Fitting a helical minibinder to a DUF3168 protein

The starting design is a 73-residue minibinder that lays its second helix across the strands of a DUF3168 domain-containing protein from Hyphomicrobiales, with its first helix alongside.

Target: MSSATAFNTIEQYLKAQWTATPLVFENEPHDLPDQPAHWVFVEVFGDTFEQASIGADGRDANLWRETGQIYINVMTERDIGTGQARAYAEQLASLFRGLDIGTLTFGRSSIGAGEPGIGDGNYWRMTVTIDWERDQ

Starting design: SKEEELIRKLEAAVESLIRDLERILAEYEEDLEEASSPYDRKEIFNRFKNEVKAAVNFFLFEVWIILRDAAKQ

In silico complex, binder last:
Amino acid sequence: MSSATAFNTIEQYLKAQWTATPLVFENEPHDLPDQPAHWVFVEVFGDTFEQASIGADGRDANLWRETGQIYINVMTERDIGTGQARAYAEQLASLFRGLDIGTLTFGRSSIGAGEPGIGDGNYWRMTVTIDWERDQ
Amino acid sequence: SKEEELIRKLEAAVESLIRDLERILAEYEEDLEEASSPYDRKEIFNRFKNEVKAAVNFFLFEVWIILRDAAKQ
Repeated sequence: MSSATAFNTIEQYLKAQWTATPLVFENEPHDLPDQPAHWVFVEVFGDTFEQASIGADGRDANLWRETGQIYINVMTERDIGTGQARAYAEQLASLFRGLDIGTLTFGRSSIGAGEPGIGDGNYWRMTVTIDWERDQ
Repeated sequence: SKEEELIRKLEAAVESLIRDLERILAEYEEDLEEASSPYDRKEIFNRFKNEVKAAVNFFLFEVWIILRDAAKQ
């Protein structure tokens, strides 16, 4: 679970920037329509706090770093090809490329190959993973 | 029937979770084989844990949506 600051910052940014589909965050009220044709489900994880520096400056010079990931699940209709999901996934990843918000920075992003869902799945799903870190 | 469609959707969600977990495990094993240092192994394991949590949370949310939609008709 991420810190409240990191989660709120990411949530507010993404909600402001992403309007192409319904957008859902874990454990929040949502206004997802019945049987949506496309939608995005987001989870934010923060797992580590570690000392960012150890210097000869004395005990007050230490910095602490929180790190984690964002998992963005893009769902589109099955049996229509993958183009829309790929376009959404690239757009979502690009929203974080080169971005800094205060002490929160975003690093590596990756887009998964997608899950083939014909017959067995309800949606074609592609997952975008984005690394983040926050210094305190 | 409505019941048959509901069961089909739930089965598809379970199958999707199983495929997620199989992929996540395969990626974890590949990442460990390609690890260049002991320091990489902790990061690889933390990512694996988060991916499993994410897959389970998505599955639970998908089930909730399926049940919500069935209840509304």

On the binder's second helix, Asn50 and Ala54 rest against target Phe45 and Tyr71, while Phe58 and Phe61 cover a hydrophobic patch around target Trp39 and Phe41. On its first helix, Arg19 and Asp20 form salt bridges with target Glu115 and Arg125. All structures and binding outcomes here are computed predictions, not measurements. Each candidate edits the incumbent, the best binder so far.

Problem: What happens on changing asparagine 57 to leucine and phenylalanine 61 to asparagine?

Solution: Predicted affinity is lower. Leu57 reaches target Phe45 but gives up hydrogen bonds to Glu26 and Glu43. Asn61 hydrogen-bonds to target His30 but leaves Val24, Leu32 and Trp39. Lost hydrophobic cover is a plausible cause, though either edit could be responsible.

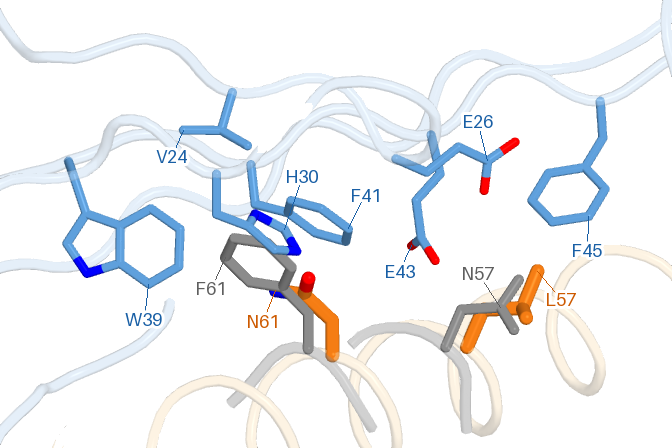
Phenylalanine 61 to asparagine and asparagine 57 to leucine, old side chains gray and new ones orange, with target residues including His30, Phe41 and Glu43 in blue. Only one of the repeated predictions is pictured each time, with dashes for its possible hydrogen bonds; some don't hold up in repeat predictions, and the text doesn't count them.

Problem: How about aspartate 20 to phenylalanine, alanine 54 to leucine and phenylalanine 58 to tyrosine?

Solution: The calculation strongly disfavors this candidate. It yields no reliable placement, so the new contacts are unknown. Phe20 cannot form the salt bridge to target Arg125, and larger side chains at 54 and 58 may crowd the strands.

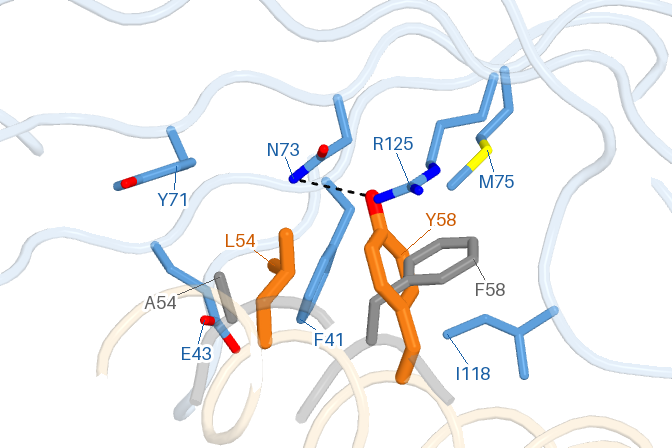
Phenylalanine 58 to tyrosine and alanine 54 to leucine, with target Phe41, Tyr71 and Arg125.

Problem: What comes of serine 16 to lysine, asparagine 50 to tryptophan and isoleucine 65 to methionine?

Solution: The modelled interaction gets weaker. Trp50 spreads over the strands but forfeits hydrogen bonds to target Asp47 and Gln69. Lys16 pairs with target Glu115, yet puts positive charge beside Arg125, serine's former partner. Met65 only grazes target Leu32. Any of these might contribute.

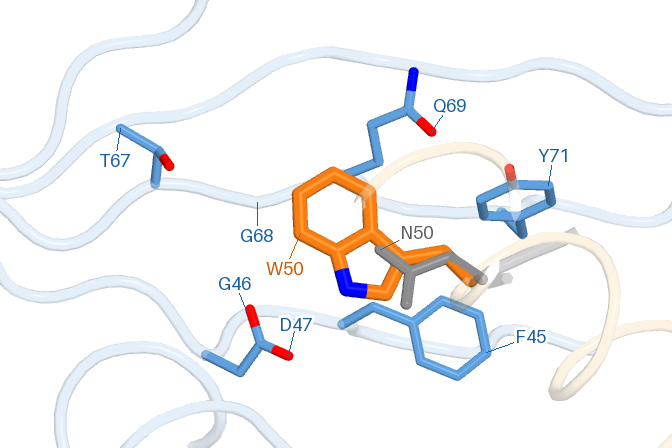
Asparagine 50 to tryptophan, with target Phe45, Asp47, Gln69 and Tyr71.

Problem: What follows from arginine 8 to glutamate with glutamate 62 to alanine?

Solution: Predicted affinity is about the same, and the incumbent stays. The first edit removes a positive charge near target Arg78. The second trades a hydrogen bond to target Asn122 for contact with Ile118. These effects may be small, or may cancel.

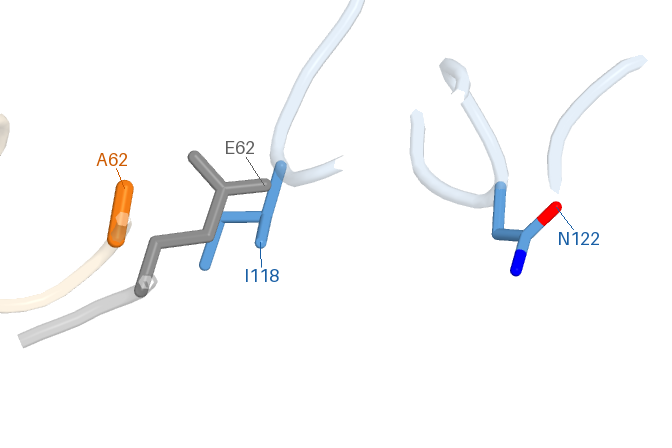
Glutamate 62 to alanine, with target Ile118 and Asn122.

Problem: How do glutamate 15 to glycine and glutamate 62 to glycine fare?

Solution: The predicted effect is neutral, and neither is kept. Position 15 has no lasting target contact either way. Gly62 drops the hydrogen bond to target Asn122, again suggesting that this bond is dispensable.

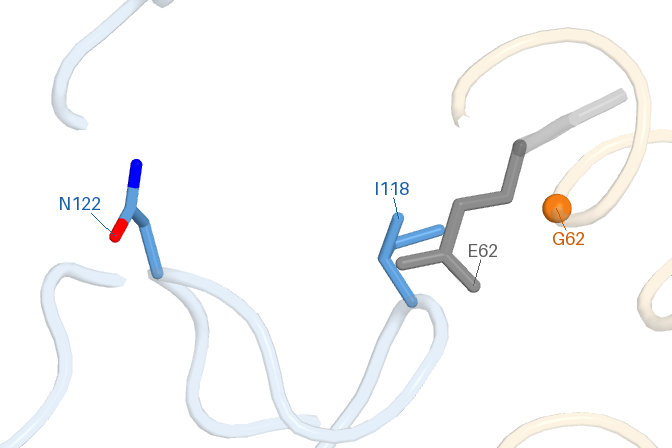
Glutamate 62 to glycine, with target Ile118 and Asn122.

Problem: What does alanine 35 to serine do in the binder's loop?

Solution: The modelled interaction is essentially unchanged, so alanine stays. Neither side chain engages the target, and the small packing shifts elsewhere seem to make little net difference.

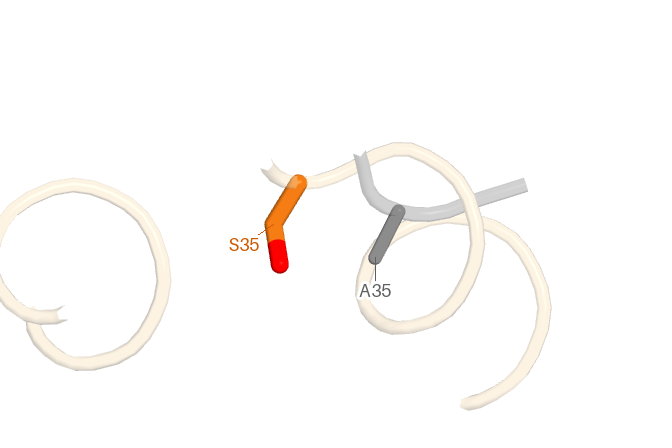
Alanine 35 to serine, with no target residue near enough to draw.

Problem: What about glutamate 51 to glutamine, on the second helix?

Solution: This candidate is predicted to bind about as well, and is set aside. Both side chains lie against target Tyr71, so that contact appears not to need the charge.

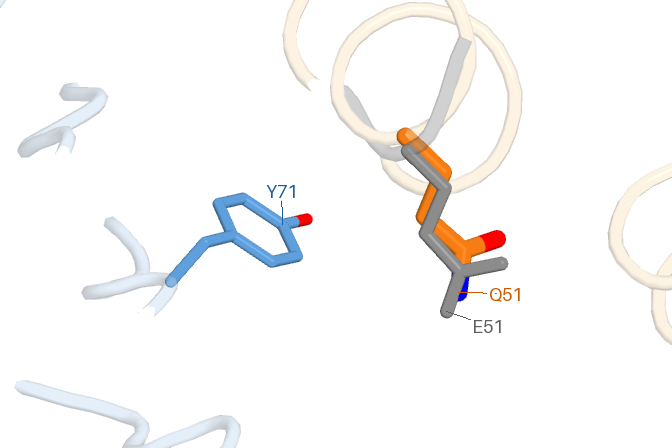
Glutamate 51 to glutamine, with target Tyr71.

Problem: What results from asparagine 50 to aspartate, alanine 54 to glycine and phenylalanine 58 to lysine?

Solution: Predicted affinity is far lower, and no trustworthy bound structure emerges. Judging from the old contacts, the edits would put negative charge near target Asp47, remove a methyl group from Phe45 and Tyr71, and push a charge into the hydrophobic patch.

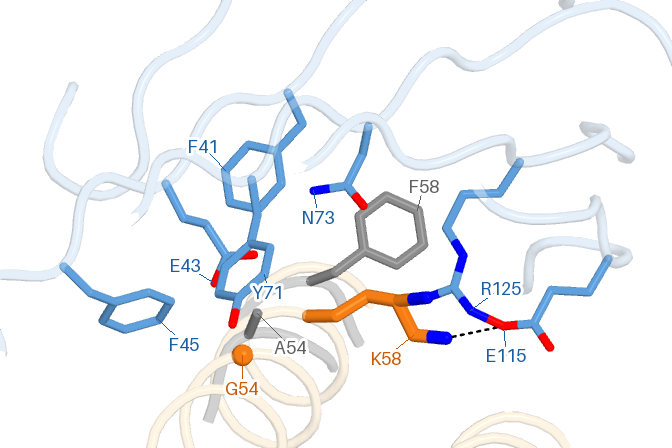
Phenylalanine 58 to lysine and alanine 54 to glycine, with target Phe41, Phe45 and Tyr71.

Problem: How does the binder respond to asparagine 50 to histidine, isoleucine 66 to serine and arginine 68 to methionine?

Solution: The predicted effect is negative. His50 preserves the hydrogen bonds to target Asp47 and Gln69, and binder Ile66 has little contact to lose. Met68, however, abandons arginine's salt bridge to target Asp34 and hydrogen bonds to the Leu32 and Pro33 backbone. That makes it the likeliest cause, though it is not tested alone.

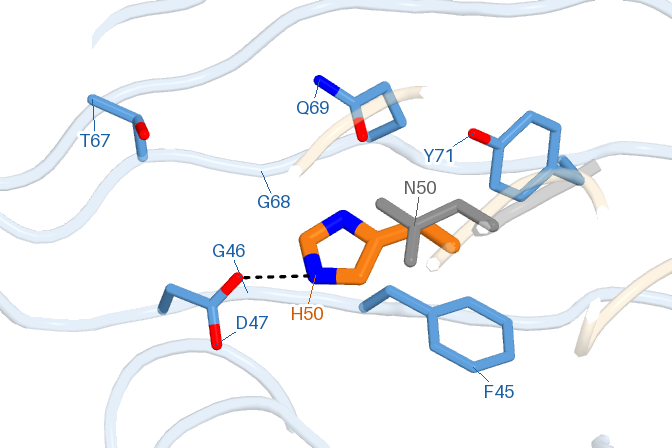
Asparagine 50 to histidine, with target Phe45, Asp47 and Gln69.

Problem: What happens with asparagine 50 to leucine, asparagine 57 to histidine and phenylalanine 61 to asparagine?

Solution: The candidate is predicted to bind far worse. Its position on the target is too uncertain to read contacts from. Leucine cannot supply asparagine's side-chain hydrogen bonds, and Asn61 probably covers the hydrophobic patch poorly.

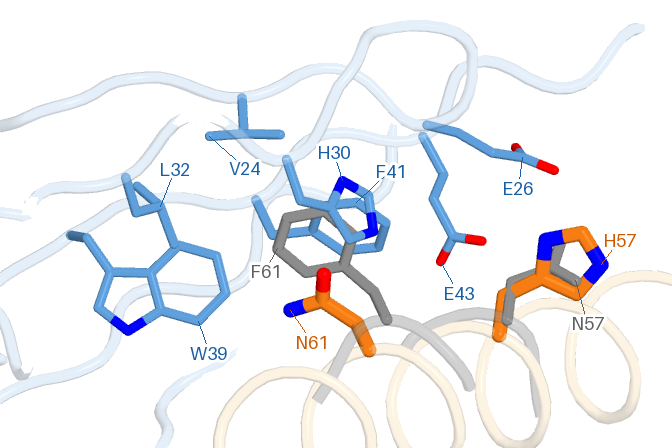
Phenylalanine 61 to asparagine and asparagine 57 to histidine, with target Glu26, Trp39, Phe41 and Glu43.

Problem: How about lysine 9 to proline, tyrosine 39 to arginine and phenylalanine 61 to isoleucine?

Solution: Predicted affinity is higher, and all three edits enter the incumbent. Ile61 retains target His30, Trp39 and Phe41 while releasing Val24 and Leu32, so a smaller hydrophobic side chain seems sufficient. Pro9 keeps the backbone hydrogen bond to target Asn122, and binder Arg39 finds no stable partner. Elsewhere, binder Ile65 gains target Pro36, but binder Asn50 and Ala54 lose links to target Gln69 and Tyr71. These mixed changes do not clearly explain the gain.

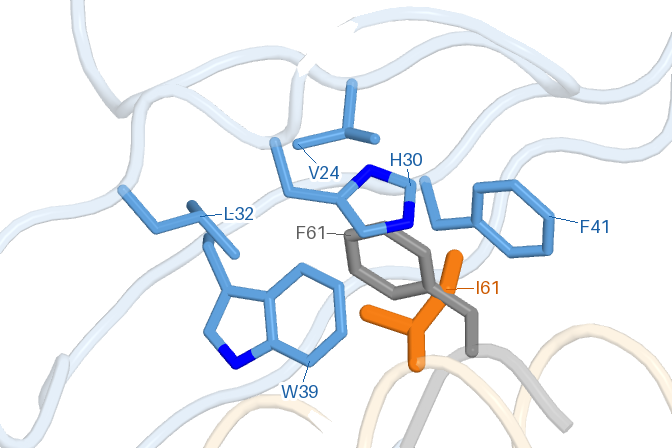
Phenylalanine 61 to isoleucine, with target His30, Trp39 and Phe41.

Problem: What does asparagine 57 to glycine do, midway along the second helix?

Solution: The modelled interaction gets stronger, and Gly57 is carried forward. The hydrogen bonds to target Glu26 and Glu43 vanish, but binder Arg47 pairs with target Asp131, and binder Asn50 and Ala54 recover target Gln69 and Tyr71. Removing the side chain may let the helix settle better against the strands.

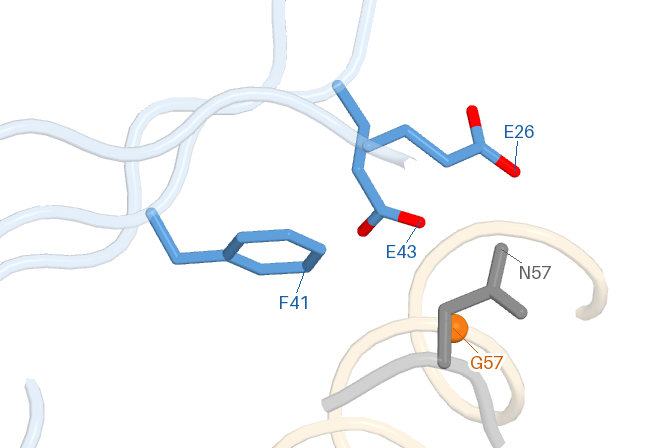
Asparagine 57 to glycine, with target Glu26, Phe41 and Glu43.

Problem: What comes of phenylalanine 58 to histidine?

Solution: The calculation has no clear preference, so phenylalanine stays. His58 remains against target Phe41, loses Trp39 and Met75, and adds a hydrogen bond to Arg125. The new polar contact may offset the reduced packing.

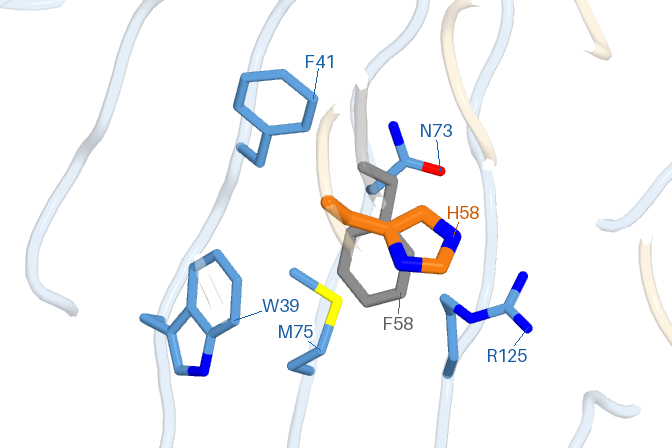
Phenylalanine 58 to histidine, with target Trp39, Phe41, Met75 and Arg125.

Problem: How do phenylalanine 58 to tyrosine and isoleucine 65 to phenylalanine fare together?

Solution: The predicted effect is strongly negative. Tyr58 picks up target Asn73 but leaves Trp39 and Phe41, perhaps to accommodate its hydroxyl. Phe65 loses target Pro36, and binder Arg68 and Lys72 shed contacts with the same loop. Added bulk at either position could be to blame.

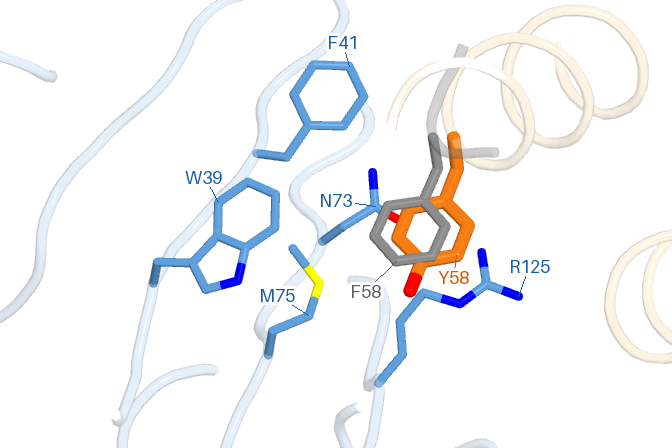
Phenylalanine 58 to tyrosine, with target Trp39, Phe41, Asn73 and Arg125.

Problem: What about asparagine 50 to aspartate by itself?

Solution: Predicted affinity is much lower. Asp50 still touches target Phe45, but loses Tyr71 and the hydrogen bond to Gln69, and sits close to Asp47. Since the side chain's shape hardly changes, charge repulsion and the loss of a hydrogen-bond donor are the likely reasons.

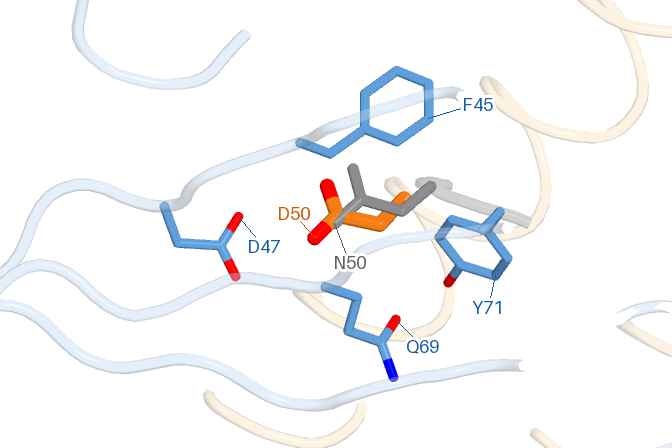
Asparagine 50 to aspartate, with target Phe45, Asp47, Gln69 and Tyr71.

Problem: What follows from glutamate 51 to tryptophan with isoleucine 65 to valine?

Solution: This candidate is predicted to bind better and becomes the incumbent. Trp51 meets target Tyr71, as glutamate does, but offers a broad aromatic surface that may pack more favorably. Val65 keeps target Pro36 while withdrawing from Leu32 and Trp39. Neither edit can be credited alone.

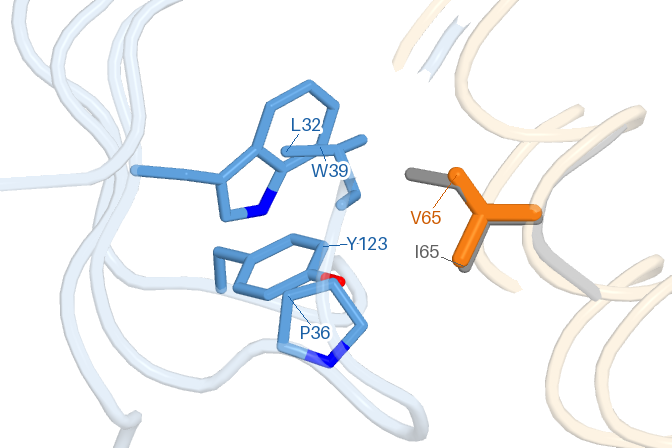
Isoleucine 65 to valine, with target Leu32, Pro36, Trp39 and Tyr123.

That incumbent is the best design overall, with a confidently modelled interface and predicted affinity far above the start. It carries Pro9, Arg39, Trp51, Gly57, Ile61 and Val65. In its modelled complex, binder Arg39 also forms a salt bridge with target Glu50.

Final design: SKEEELIRPLEAAVESLIRDLERILAEYEEDLEEASSPRDRKEIFNRFKNWVKAAVGFFLIEVWVILRDAAKQ

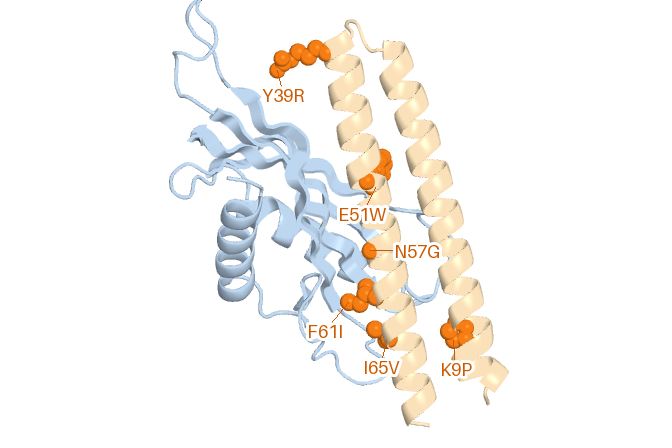
The whole final complex, with the target pale blue, the binder pale orange and side chains that differ from the start as orange spheres.

For this target, the predictions favor a helix lying close against the strands, with hydrophobic side chains over target Trp39 and Phe41. On the binder, that means phenylalanine at 58, with histidine tolerated, and isoleucine at 61. Glycine is favored at 57, while alanine at 54 and neutral, hydrogen-bonding asparagine at 50 suit the surface around target Phe45, Gln69 and Tyr71. Binder Trp51 and Val65 are favored as a pair. At the edges, binder Arg68 holds the target's loop backbone, and binder Arg19 and Asp20 complement target Glu115 and Arg125.

The clearest thing to avoid, by these predictions, is aspartate at binder position 50, beside target Asp47. Tyrosine or lysine at 58, asparagine at 61, leucine or glycine at 54 and methionine at 68 also look risky, though each is disfavored only in combination with other edits.